# Shaping a nanobody against ACR

A tryptophan stands out in this site on ACR, a protein from Pseudomonadota. It follows a histidine and a phenylalanine, with methionines and charged loops nearby.

Target sequence: MELALTADQRSEGLMYRREMAPDHGMLFDMERVAPAHFWMRNTYISLDIIFIEKNGRVATIAANTEPLSERMIGSGVPVRFVLELVAGTAAKIGLAPGDRVDHPVIAAAQ

Starting nanobody: QVQLQESGGGLVQAGGSLRLSCAASGSVSSDDIMGWYRQAPGKQREFVAISTDTGIEYAGSVKGRFTISRDNAKNTVYLQMNSLEPEDTAVYYCNVMIGRLNYWGQGTQVTVSA

Computed backbone of the complex, before any changes:
Amino acid sequence: MELALTADQRSEGLMYRREMAPDHGMLFDMERVAPAHFWMRNTYISLDIIFIEKNGRVATIAANTEPLSERMIGSGVPVRFVLELVAGTAAKIGLAPGDRVDHPVIAAAQ
Amino acid sequence: QVQLQESGGGLVQAGGSLRLSCAASGSVSSDDIMGWYRQAPGKQREFVAISTDTGIEYAGSVKGRFTISRDNAKNTVYLQMNSLEPEDTAVYYCNVMIGRLNYWGQGTQVTVSA
Repeated sequence: MELALTADQRSEGLMYRREMAPDHGMLFDMERVAPAHFWMRNTYISLDIIFIEKNGRVATIAANTEPLSERMIGSGVPVRFVLELVAGTAAKIGLAPGDRVDHPVIAAAQ
Repeated sequence: QVQLQESGGGLVQAGGSLRLSCAASGSVSSDDIMGWYRQAPGKQREFVAISTDTGIEYAGSVKGRFTISRDNAKNTVYLQMNSLEPEDTAVYYCNVMIGRLNYWGQGTQVTVSA
């Protein structure tokens, strides 16, 4: 399945957005392989946060995250990329831990 | 934009203590996330501790022995490391996360001898 992804290094990410198109997402290159920690501060839409290893393998998925929550969401393991989608999208497209995400940004990092 | 300066690493005997410091310069606000990570030779970088304006988290392996603290007036985060064990030997890296952007320091070596 081909994902409609955009690479965006904006510091806000998806903060302050009141809505997002269902097929829109944001792919972040963390630039180093390390455990990642995110929160939903100032984030009004529910997201699926997908933690991705350097080789494109999905490590963990924090599905249906709570808008505006300041609870830290961690990858649990070292990752290189994070993909943020509208909540429910991972389930809809059958994306699960162990799957591989193909994207030019990920391929270029090999 | 953000520059991180770690200090305080060194050689210490098992059971000893060290205090790491990381001063951030540039556009860092009190509500940005600051933290510590470490990487031992031949291993992946692992989480140690993070500090936010609403809470603190520790890796299970350091909880009770390490304490993270933050001086927002100086944009500085500290890691007090007590009861050090040889397994704590690593390069310790400071991290600042602004939104989804990550800034890393160059690291400071901590070596714990038996």

Every structure and binding change here is a computational prediction rather than an observation. Nanobody numbering is sequential, without an antibody scheme. Each round alters the template, the best design so far.

Initially, the binder's I33 and T52 lie against that tryptophan, the target's W39. Framework residues Y37, F47 and W104 cover the target's stretch from R32 to H37, while CDR3 reaches toward its S11, F28 and E84.

## CDR3 and the CDR2 edge

What do I50L in CDR2 and G99K in CDR3 do together? Predicted affinity increases, and both enter the template. L50 touches the target's H37 and M72, as isoleucine did. Glycine only grazed the target's S11 and M15, whereas K99 lies along them and forms a salt bridge with E12. That charge pair is a plausible cause, though neither change is tested alone.

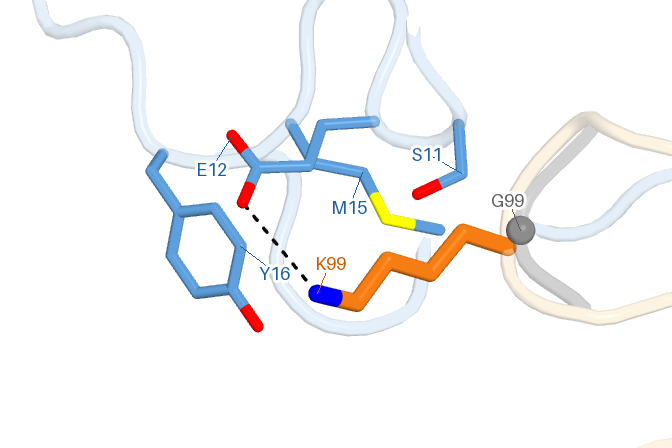
G99K beside the target's S11, E12, M15 and Y16, with the old side chain gray, the new one orange and target residues blue. Dashes in these pictures mark polar contacts in a single prediction; a bond that most other predictions lack is treated as absent in the text.

How does R100F in CDR3 fare? Computed binding goes down sharply, and the nanobody cannot be placed reliably. R100 rests against the target's F28 and F38, hydrogen-bonds to the backbones of S11 and W39, and forms a salt bridge with E84. Phenylalanine could suit the aromatic neighbors but offers the acid nothing, which may explain the loss.

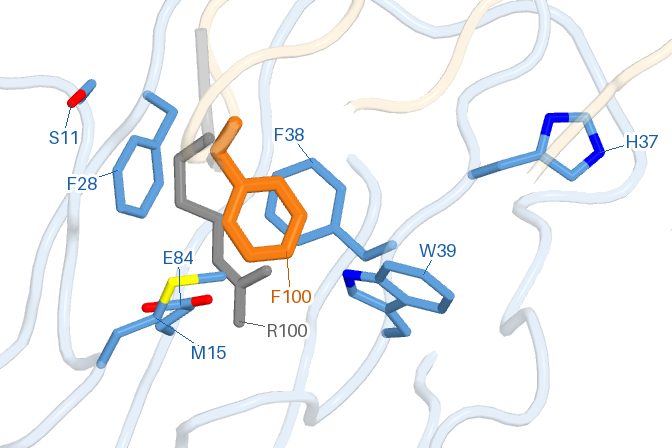
R100F laid onto the template's pose, near the target's F28, F38 and E84.

What about T54G in CDR2 with R100H and L101Y in CDR3? The predicted effect is strongly negative, with no dependable pose. T54 only skims the target, and L101 touches its S11. Histidine is shorter than arginine and usually neutral, so losing the link to the target's E84 is a likely contributor.

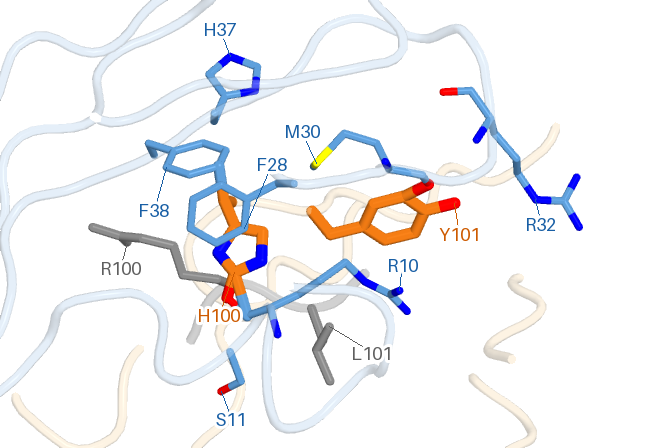
R100H and L101Y near the target's R10, S11, F28 and F38.

And T54V alone? It is expected to enhance affinity and joins the template. Threonine merely brushed the target's W39, R41 and E70, while valine settles against E70. Swapping a hydroxyl for a methyl may improve the fit against that glutamate's carbon chain. The gain comes even though the binder's D31 loses its salt bridge to R41.

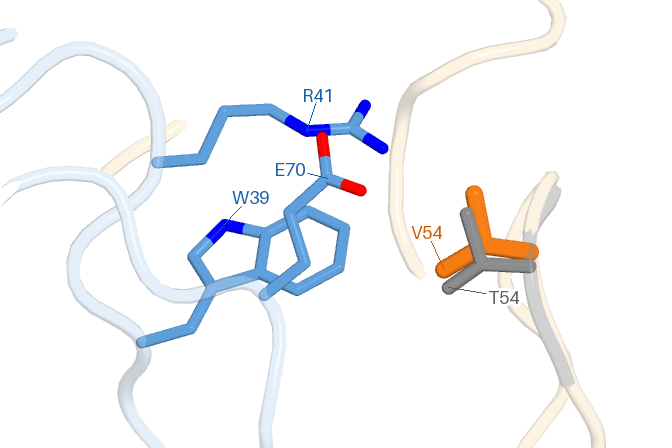
T54V beside the target's W39, R41 and E70.

What follows from D53S in CDR2 with M97L and K99R in CDR3? Predicted affinity decreases greatly. S53 trades a salt bridge to the target's R41 for a hydrogen bond, although the binder's D31 regains its own bridge there. L97 keeps the target's F38 but loses H37, and R99 keeps the E12 bridge but loses S11. The binder's L50 also leaves M72. These losses may add up, despite the conservative look of the CDR3 changes.

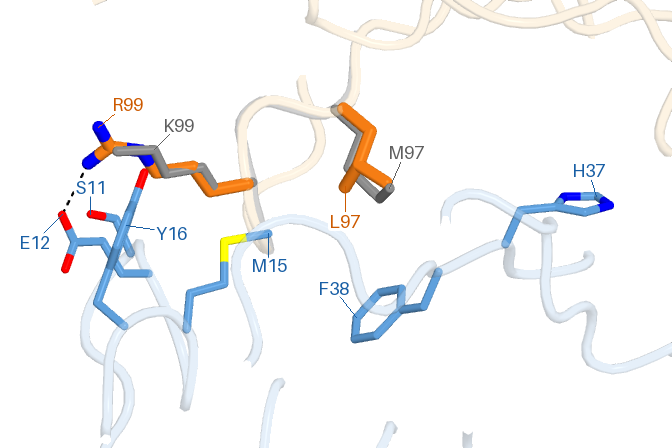
K99R and M97L near the target's E12, M15, H37 and F38.

## Around the target's aromatic stretch

Where do I33L in CDR1, D53A and R100N lead? Computed binding falls steeply, and the pose is uncertain. In the template, I33 touches the target's W39 and M72, D53 pairs with R41, and R100 with E84. Both charges disappear while the nonpolar side chain changes shape, so the cause cannot be singled out.

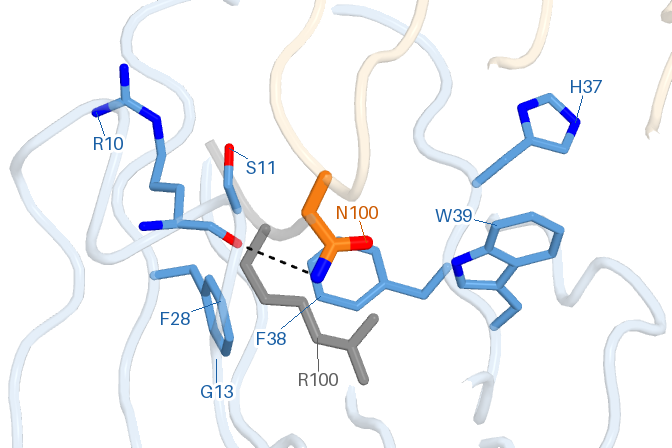
R100N near the target's S11, F28, F38 and W39.

How do L50I and N102F in CDR3 compare with the template? The predicted effect is negative. N102 hardly reached the target's M30 and E31. In a shifted pose, F102 meets its H37, F38, W39 and M72 and makes a backbone hydrogen bond with H37. However, I50 has no stable contact, the binder's Y37 loses the target's P35 and its hydrogen bond to H37, and I33 leaves M72. The new aromatic contacts seem not to repay that disruption.

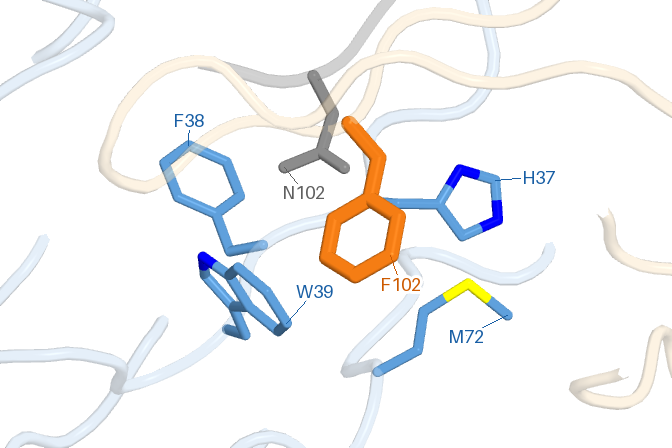
N102F with the template laid onto the new pose, beside the target's H37, F38, W39 and M72.

What does R100N do by itself? It is expected to reduce affinity greatly, and no trustworthy pose emerges. Asparagine is polar but short and neutral, so it probably cannot both span the target's F28 and F38 and satisfy E84. This change could alone account for the result of the earlier round containing it.

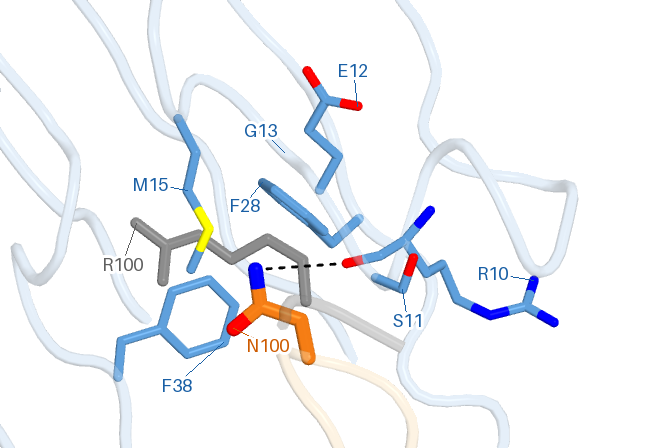
R100N near the target's S11, M15, F28 and F38.

How do T52Y and E57D, both in CDR2, turn out? Computed binding goes down. Y52 keeps threonine's contact with the target's W39 and adds M72, while the shorter D57 nearly loses the M72 contact that glutamate made. Either the ring's bulk or the acid's reduced reach could be responsible.

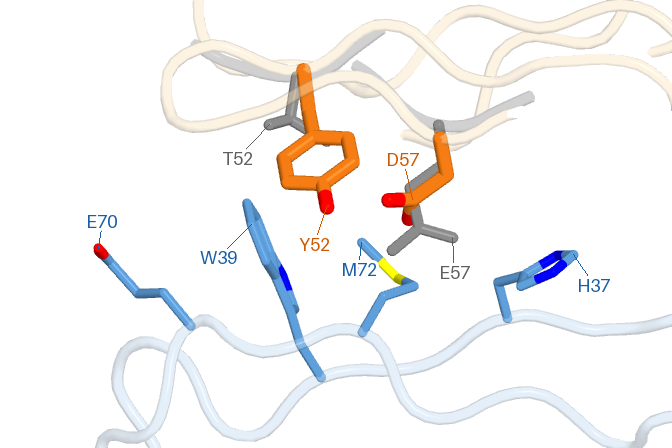
T52Y and E57D near the target's H37, W39, E70 and M72.

What comes of L50S, R100K and L101V? Predicted affinity drops heavily, with no reliable placement. The changes shorten the leucines that meet the target's H37 and M72, and its R10 and S11. Lysine preserves the positive charge but lacks arginine's flat hydrogen-bonding head. With its companions present, its own effect remains unknown.

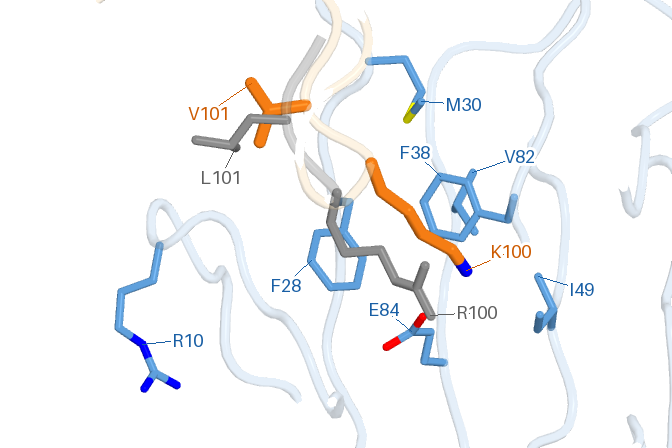
R100K and L101V laid onto the template's pose, near the target's R10, F28, F38 and E84.

## CDR2 and the flanks of CDR3

What happens with V54D and I56E in CDR2? The predicted effect is strongly negative, and the binding mode is unresolved. I56 has no consistent target contact, but V54 sits against the target's E70. Adding acids near that glutamate could cause repulsion.

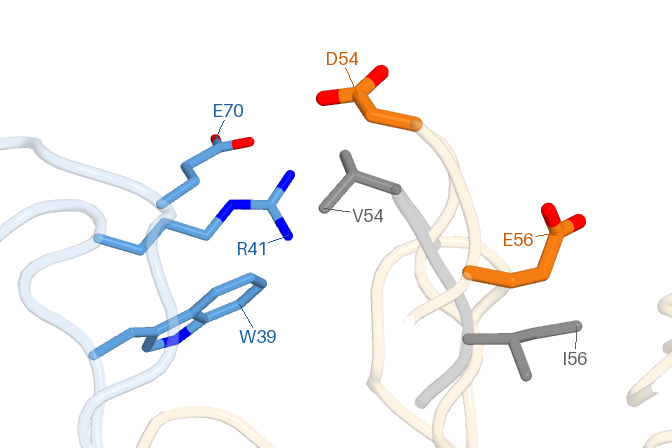
V54D and I56E near the target's W39, R41 and E70.

How does L50I fare alongside M97S? Computed binding goes far down, without a credible pose. L50 and M97 both touch the target's H37, and also reach M72 and F38 respectively. Rebranching one side chain while shrinking the other may leave the histidine poorly covered.

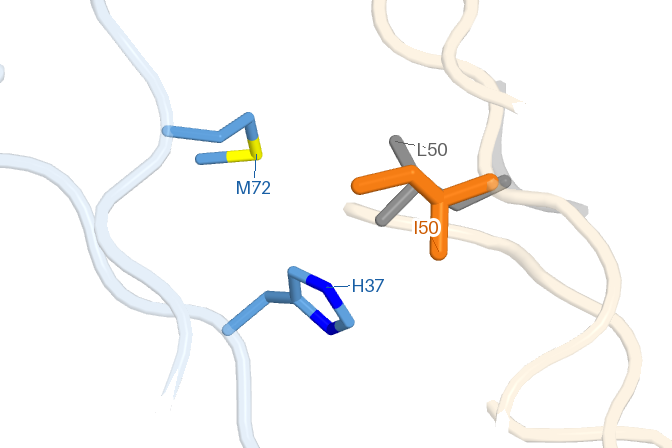
L50I beside the target's H37 and M72.

What about L50Q with I98P and L101I in CDR3? The combination is expected to reduce affinity severely, and its placement is doubtful. Glutamine brings polarity to leucine's spot by the target's H37 and M72. I98 scarcely meets the target's S11, but proline could distort the loop carrying R100, and I101 reshapes the contact with R10 and S11. Any of these may contribute.

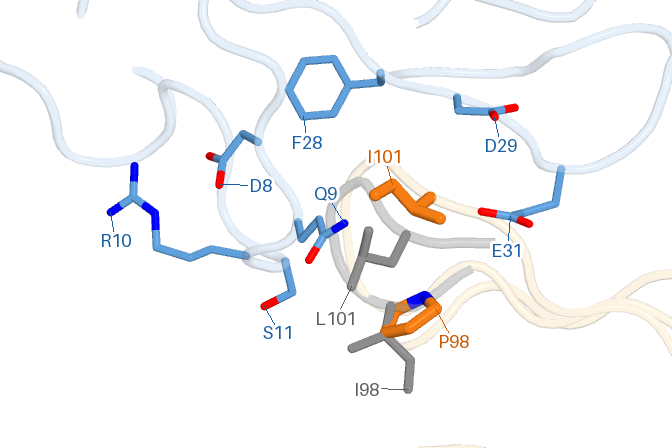
L101I and I98P laid onto the template's pose, near the target's Q9, R10, S11 and F28.

What results from L50I, V54E and N102D? Predicted affinity decreases sharply, and no pose is convincing. Besides altering the contact with the target's H37, these changes put acids at positions that lie near its E70 and E31. Repulsion is a reasonable but unconfirmed explanation.

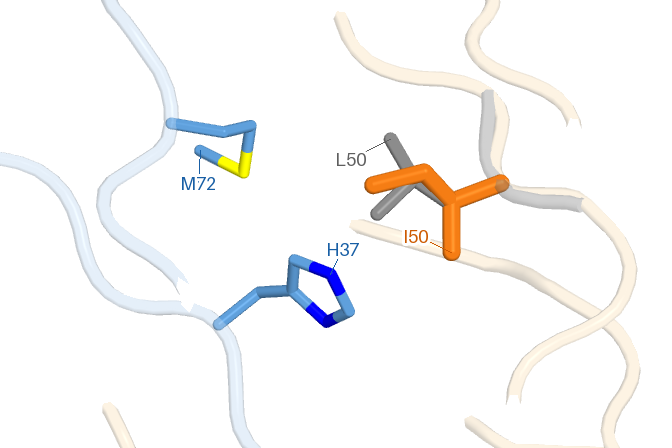
L50I laid onto the template's pose, beside the target's H37 and M72.

How do M97Q, I98V and N102H, all in CDR3, perform? The predicted effect is positive, and all three join the template. Q97 replaces methionine's contacts with the target's H37 and F38 with a hydrogen bond to the H37 backbone. V98 remains marginal at S11, while H102 firms up a faint contact with M30. The binder's R100 gains M15 and a hydrogen bond to T43, and its Y37 gains A34. The loop may seat better overall, but the credit belongs to the set.

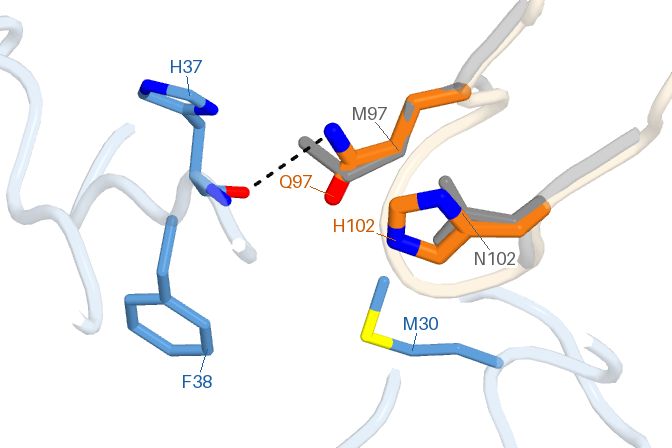
M97Q and N102H near the target's M30, H37 and F38.

What is the effect of E57Y in CDR2? Computed binding goes down drastically, leaving no well-defined pose. E57 lies against the target's M72. Tyrosine often suits a methionine neighbor, so that contact does not explain the result.

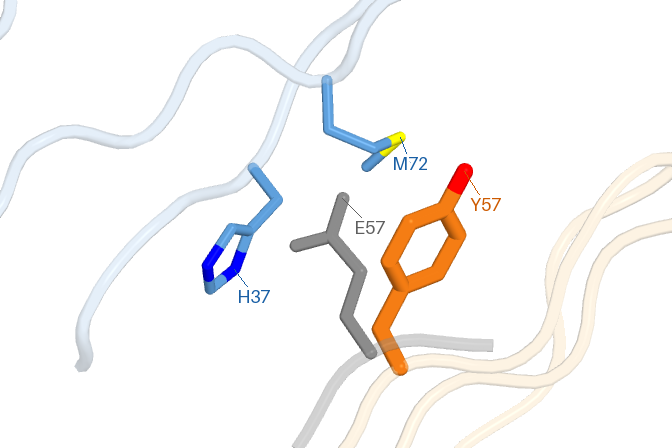
E57Y beside the target's H37 and M72.

## The whole interface

The best design carries I50L, T54V, M97Q, I98V, G99K and N102H. Its predicted binding is far better than that of the start, and its modelled interface is moderately confident.

Final nanobody: QVQLQESGGGLVQAGGSLRLSCAASGSVSSDDIMGWYRQAPGKQREFVALSTDVGIEYAGSVKGRFTISRDNAKNTVYLQMNSLEPEDTAVYYCNVQVKRLHYWGQGTQVTVSA

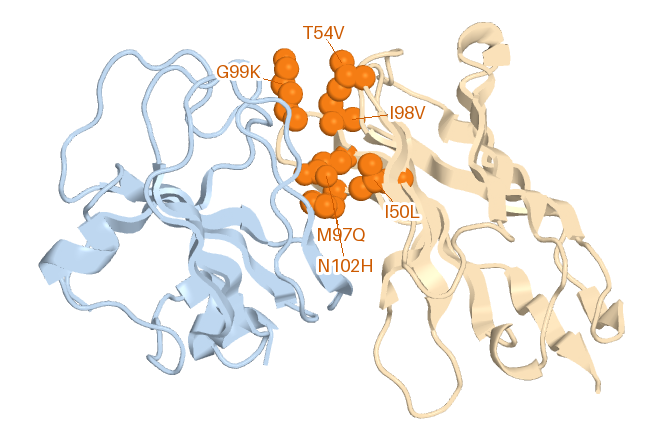
The final complex, with the target pale blue, the binder pale orange and changed side chains as orange spheres.

The predictions most clearly favor arginine at binder position 100, lying across the target's F28 and F38 and pairing with E84. They also favor valine at 54 against the target's E70. With less certainty, because these arrive in groups, they favor lysine at 99 for E12, leucine at 50 for H37, glutamine at 97 for the H37 backbone and histidine at 102 for M30.

The favored design retains I33 and T52 against the target's W39, D53 opposite R41, E57 against M72 and L101 against S11. Its framework residues Y37, F47 and W104 still cover the target's stretch from R32 to H37.

The predictions argue against replacing R100 or placing tyrosine at 57. More tentatively, they disfavor acids near the target's E70, and added contacts that come at the cost of the framework's hold on P35 and H37.